Biochemist: Which surface of our target, an Oceanospirillaceae acylphosphatase, does this 82-residue minibinder cover?

Target: MSKLCLHLIISGRVQGVWFRRFTQEHAQLNNVTGWVKNLPDGSVEALLCGDEQNVRHVETWLSKGPELANVADIQAQQQAMDESFTCFEIR

Starting binder: MSDREYRRAVEAAFREAREIFGDDEDDYRGQERYARRAGLSGREQLEAQLILAKEIVRVYEDERARRRLRRLVRRLERLLAQ

Predicted complex (target, then binder):
């Protein structure tokens, strides 16, 4: 099974619409660990770690986001696998 | 309801959501910033809260939290129906 650790910067109207909370729930449903946080410039930053299929499922959802979000862009970069996370947290 | 009353209801809904799933001050400030930039009335902000609450109920796994979220949805629906 392939593991993936994916670092994302998500831009658009993505703060103020519970984006981090929805990300956490989708990550938990897909056994993805890591974290998500709001950045001062209005974007959302996330680190998704887990089985590659599951990480890609969460990434696909993030490209759309909750109904009131408007995701304009996602910049994704694979990082070295980090298995130290035991849950998915909002920072 | 007046615009001020709607805004108080938005604040109350945010506090309840924070108690249910641990939203923090960043989410509240983000919602305020979004509302200010978009020029939303208090009613429109409450409508936005309802939309998000209905959506997250569908994915939230903790049954106790889900029941509390459904109660919040019903309360928001009642307020908006006035």
């Amino acid at each position: 099974m392939s593991k993936l650790c994916l670092h994302l910067i998500i831009s658009g109207r993505v703060q103020g619409v519970w984006f981090r909370r929805f990300t956490q729930e989708h990550a938990q449903l897909n056994n993805v660990t890591g974290w998500v946080k709001n950045l001062p410039d209005g974007s959302v930053e996330a680190l998704l770690c887990g089985d590659e299929q599951n990480v890609r499922h969460v990434e696909t959802w993030l490209s759309k986001g909750p109904e009131l979000a408007n995701v304009a862009d996602i910049q994704a970069q694979q990082q070295a696998m980090d298995e130290s996370f035991t849950c998915f947290e909002i920072r | 309801m007046s615009d001020r009353e709607y805004r108080r209801a938005v604040e109350a809904a945010f506090r309840e959501a924070r108690e249910i799933f641990g939203d923090d001050e960043d989410d509240y400030r983000g919602q305020e910033r979004y509302a200010r930039r978009a020029g939303l009335s208090g009613r429109e902000q409450l409508e936005a809260q309802l939309i998000l609450a209905k959506e997250i109920v569908r994915v939230y796994e903790d049954e106790r939290a889900r029941r509390r979220l459904r109660r919040l949805v019903r309360r928001l629906e009642r307020l908006l129906a006035q």

Structural biologist: It covers the target's loop around Trp18, the helix from Arg20 to Leu29, and the loop from Pro66 to Leu68. All structures and binding effects here are computed estimates, untested by experiment.

Biochemist: Call the best design so far the template. Is a candidate swapping its Ile56 to Gly predicted to bind better?

Structural biologist: Ile56 rests against target Trp18, Arg21 and Phe22. The candidate is predicted worse, with no reliable placement. Glycine probably leaves a cavity and loosens the helix.

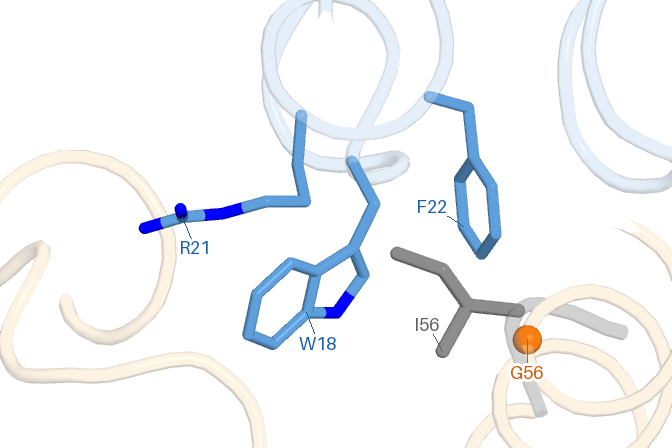
Ile56 to Gly near target Trp18, Arg21 and Phe22, with the old side chain gray, the new residue orange and the target blue. In every panel, a dashed line is a polar contact in that particular model; the text counts only contacts that most of the models share.

Biochemist: Would Ile51 to Thr with Glu55 to Gln improve the template?

Structural biologist: Ile51 touches target Glu67 and Leu68. Glu55 lies against target Phe22, Pro66 and Glu67, hydrogen-bonding to Glu67's backbone. This is a predicted setback. The pose is uncertain, and either swap could be responsible.

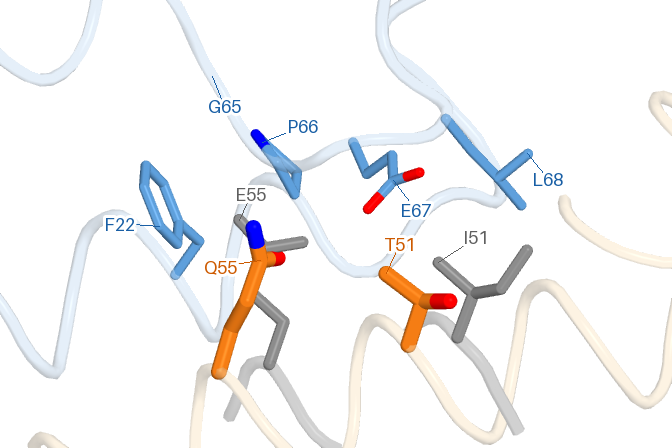
Ile51 to Thr and Glu55 to Gln near target Phe22, Pro66, Glu67 and Leu68.

Biochemist: Does Asp26 to Ser diminish binding?

Structural biologist: Asp26 only grazes target Arg20 and Asn38. Predicted binding is about the same, so the template stays. Serine hydrogen-bonds to Arg20, apparently for little net gain.

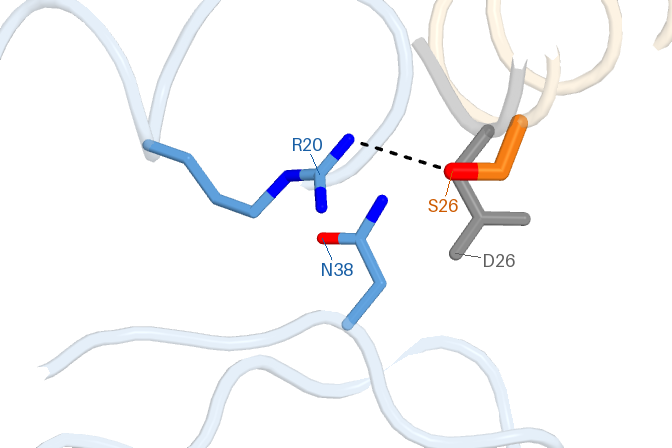
Asp26 to Ser near target Arg20 and Asn38.

Biochemist: Does Tyr60 to Lys make a weaker or stronger partner?

Structural biologist: Tyr60, in a loop, leans on target Glu25. Stronger, the prediction says, and this becomes the template. Lysine keeps that contact and adds a salt bridge to Glu25, which probably helps.

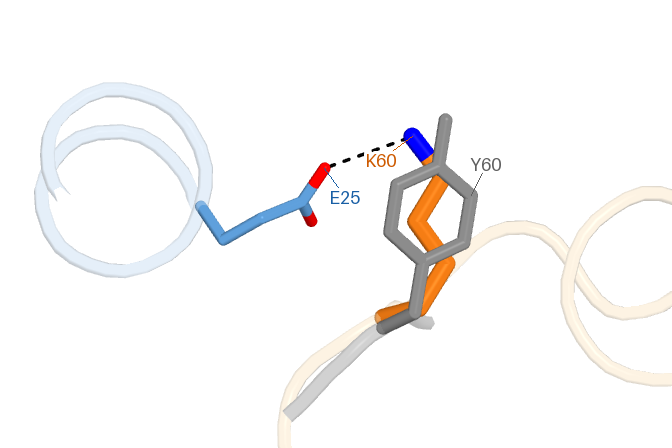
Tyr60 to Lys beside target Glu25.

Biochemist: Is Glu55 to Asp expected to bind better?

Structural biologist: Glu55 reaches the backbone of target Glu67. The candidate is predicted far worse and has no dependable pose. Aspartate keeps the charge but is one carbon shorter, so reach seems to matter.

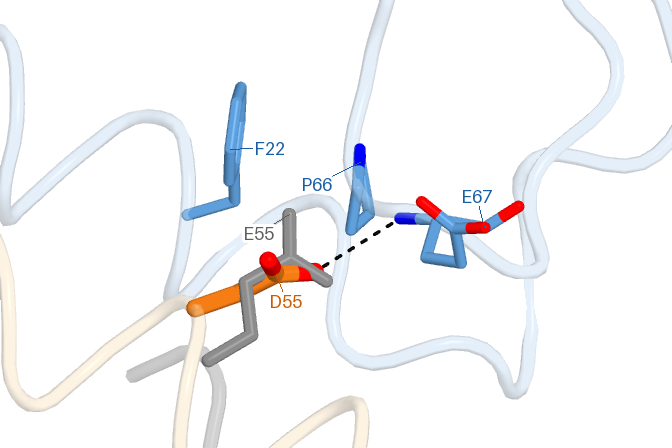
Glu55 to Asp near target Phe22, Pro66 and Glu67.

Biochemist: Would Lys60 to Asn be an improvement?

Structural biologist: Lys60 pairs with target Glu25. Replacing it is a computed setback. Asparagine hydrogen-bonds to Glu25, but this shorter, neutral side chain loses the salt bridge, apparently without enough compensation.

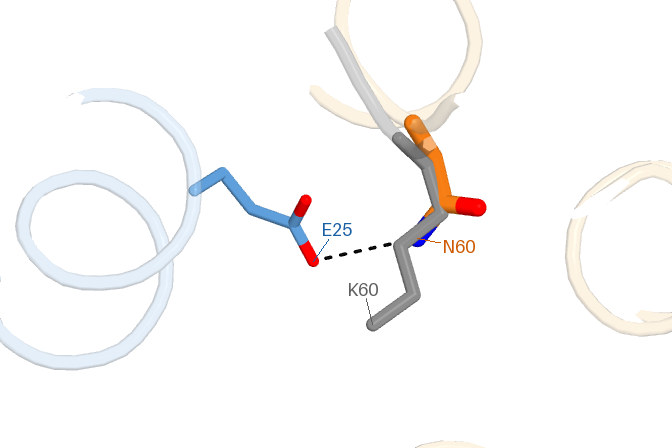
Lys60 to Asn beside target Glu25.

Biochemist: Is binding diminished by Ala17 to Glu with Asp26 to Pro?

Structural biologist: Ala17 touches target Trp18, and Asp26 now hydrogen-bonds to target Asn38. Predicted binding is greatly diminished, and placement is unclear. Charge beside tryptophan or proline within a helix could each hurt.

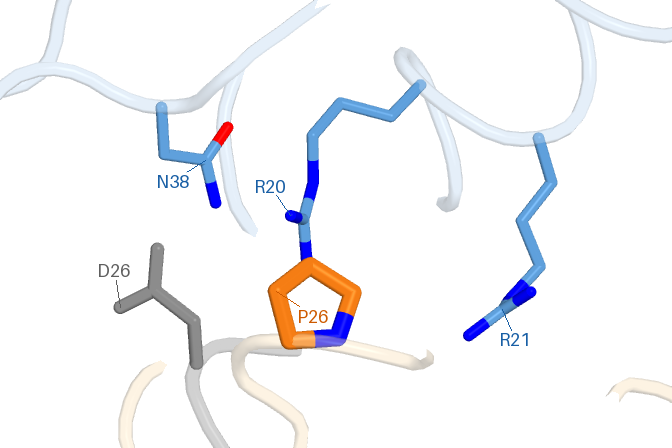
Asp26 to Pro, overlaid on the template's pose, near target Arg20, Arg21 and Asn38.

Biochemist: Weaker or stronger with Tyr34 to Asn and Glu55 to Leu?

Structural biologist: In this template Tyr34 skims target Gln15 and Gly16, while Glu55 holds the target's Glu67 backbone. Much weaker, by prediction, with no trustworthy pose. Leucine cannot make that hydrogen bond, though the other swap may contribute.

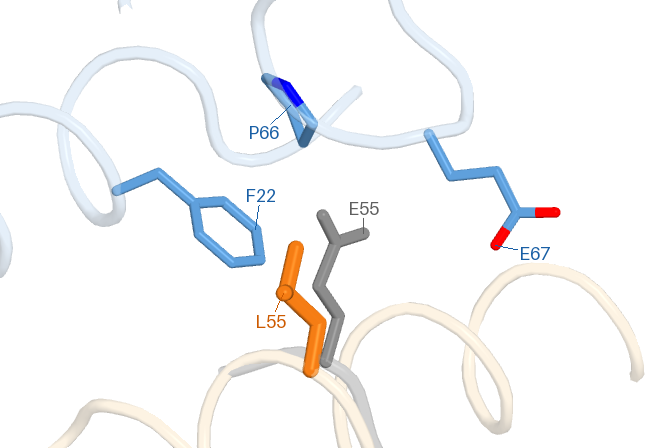
Glu55 to Leu, overlaid on the template's pose, near target Phe22, Pro66 and Glu67.

Biochemist: Is Asp27 to Glu with Gly30 to Leu predicted better?

Structural biologist: Asp27 forms a salt bridge with target Arg20, and Gly30 brushes target Gln15 and Gly16. No, predicted worse. Glu27 keeps the bridge and adds hydrogen bonds to the target backbone from Gly16 to Trp18, while Leu30 makes little contact. Binder Asp26 and Arg33 lose hydrogen bonds, perhaps outweighing those gains.

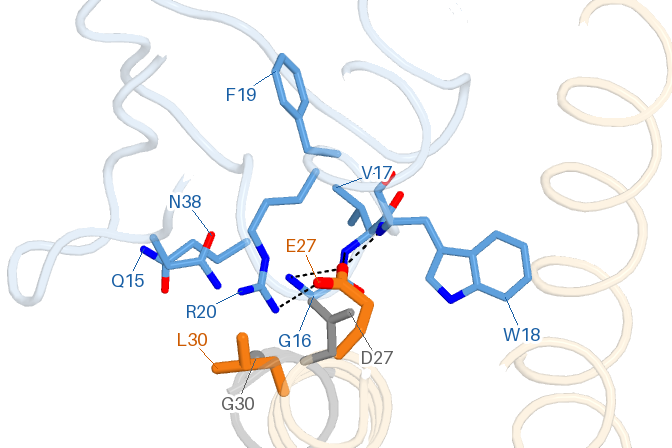
Asp27 to Glu and Gly30 to Leu near target Gln15 through Arg20 and Asn38.

Biochemist: Would Ile56 to Val improve things?

Structural biologist: Ile56 now meets target Glu25 as well as Trp18, Arg21 and Phe22. This is a large predicted setback, leaving the pose unresolved. A snug fit may be needed, but the contacts don't explain why one methyl group costs so much.

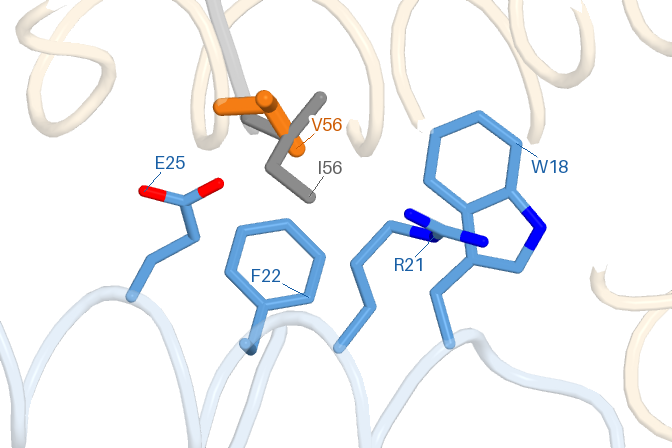
Ile56 to Val near target Trp18, Arg21, Phe22 and Glu25.

Biochemist: Does Leu52 to Lys diminish binding?

Structural biologist: Leu52 nestles among target Val17, Trp18 and Leu68. Yes, modelled binding falls sharply. No convincing pose emerges, probably because this greasy patch cannot accommodate a charge.

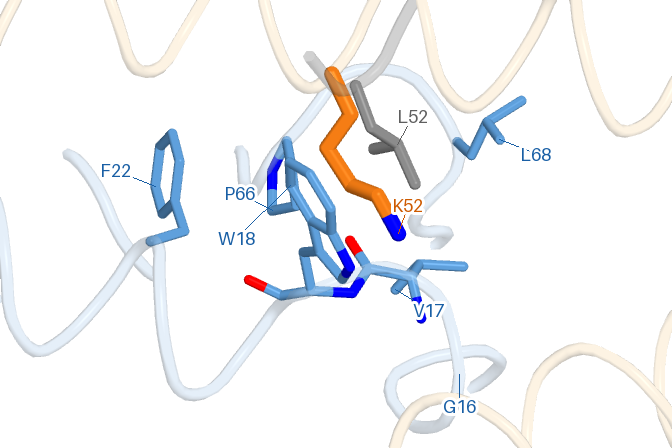
Leu52 to Lys near target Val17, Trp18 and Leu68.

Biochemist: Do Phe21 to Leu and Glu61 to Arg make a weaker or stronger partner?

Structural biologist: Binder Phe21 touches target Trp18 and Arg21, and Glu61 touches target Leu29. Stronger, as computed, so both swaps enter the template. Leu21 retains the Trp18 contact and Arg61 the Leu29 contact. Leucine may fit better, or arginine may suit the nearby target Glu25; neither is isolated.

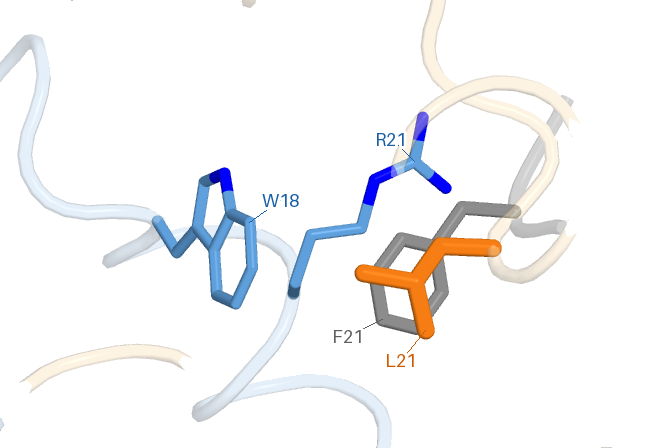
Binder Phe21 to Leu near target Trp18 and Arg21.

Biochemist: Is Ala48 to Glu with Lys60 to Ile the better binder?

Structural biologist: Ala48 hardly reaches target Leu68, and Lys60 bridges to target Glu25. Yes, predicted better, and both carry forward. Glu48 lies against Leu68 and forms a salt bridge with target Arg13, while Ile60 touches Glu25 without one. The new bridge may offset the lost one, but the credit cannot be divided.

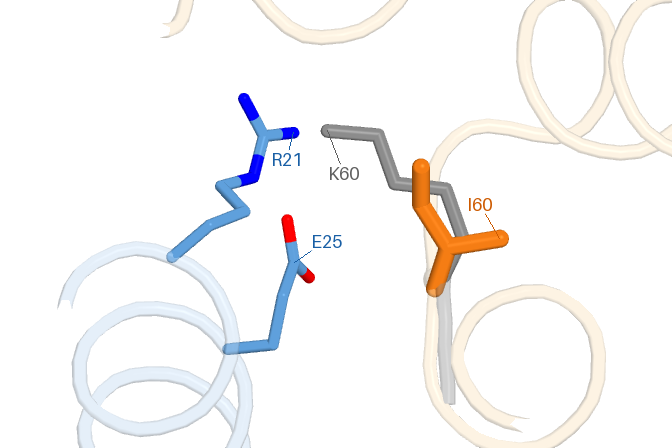
Lys60 to Ile near target Arg21 and Glu25.

Biochemist: Would Leu52 to Phe with Val59 to Ile improve on that?

Structural biologist: Leu52 sits against target Val17, Trp18 and Leu68, and Val59 against target Phe22 and Glu25. No, a major predicted setback. Both replacements keep those neighbours, but binder Ile56 loses Trp18 as binder Phe14 and Asp23 gain it. Extra bulk may distort the fit.

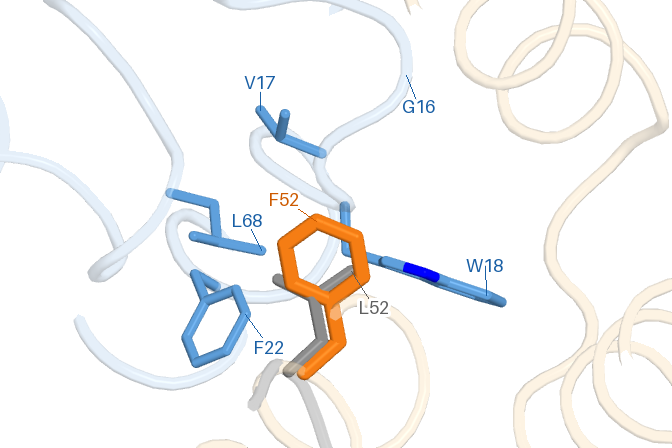
Leu52 to Phe near target Val17, Trp18 and Leu68.

Biochemist: Is binding diminished by Asp23 to Leu?

Structural biologist: Asp23, in a loop, has no consistent target contact. Predicted binding is greatly enhanced, making this the template. Leu23 settles against target Trp18 and Arg21, probably burying more of the ring and the arginine's hydrocarbon stem.

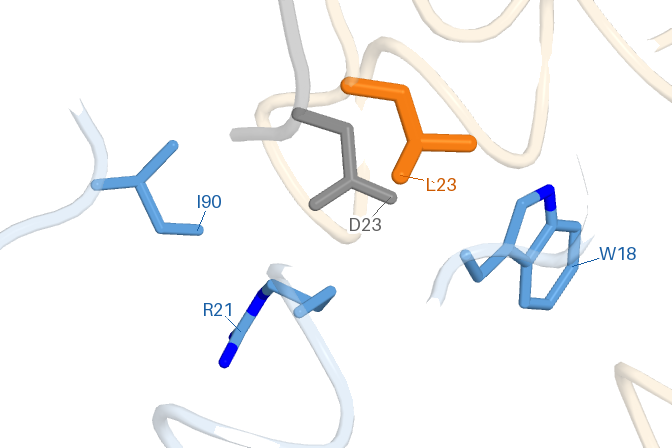
Asp23 to Leu near target Trp18, Arg21 and Ile90.

Biochemist: Weaker or stronger with Leu23 to Glu and Glu55 to Lys?

Structural biologist: Leu23 covers target Trp18 and Arg21, and Glu55 spans target Phe22, Pro66 and Glu67. Far weaker, the prediction suggests. Glu23 keeps its neighbours but brings charge beside the ring. Lys55 retains only Phe22 and loses the backbone hydrogen bond, although its charge complements Glu67. Either swap could hurt.

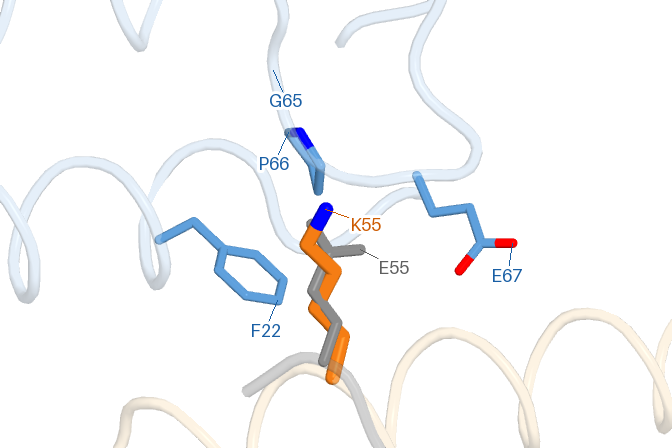
Glu55 to Lys near target Phe22, Pro66 and Glu67.

Biochemist: Which candidate is best overall?

Structural biologist: The one carrying Phe21 to Leu, Asp23 to Leu, Ala48 to Glu, Tyr60 to Ile and Glu61 to Arg. It is predicted to bind far better than the start, with a confidently modelled interface.

Final binder: MSDREYRRAVEAAFREAREILGLDEDDYRGQERYARRAGLSGREQLEEQLILAKEIVRVIRDERARRRLRRLVRRLERLLAQ

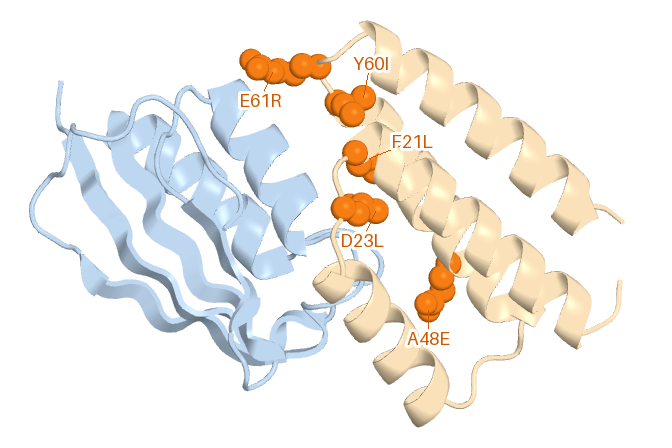
The final complex, with the target pale blue, the binder pale orange and side chains that differ from the start as orange spheres.

Biochemist: So what does this target want from a binder?

Structural biologist: The predictions favor close-fitting aliphatic side chains around target Trp18: binder Leu52, Ile56 and Leu23, alongside Ala17 and Leu21. They also favor glutamate at binder position 55, long enough to reach target Glu67's backbone despite the like charge nearby.

At the edges, the favored design pairs binder Asp24 and Asp27 with target Arg20, and binder Glu48 with target Arg13. Facing target Glu25, binder position 60 does well with lysine, or with isoleucine when Glu48 accompanies it. The predictions argue against shortening binder residues 55 or 56 or putting lysine at 52 and, less certainly, against extra bulk at 52 and 59 or acids beside target Trp18.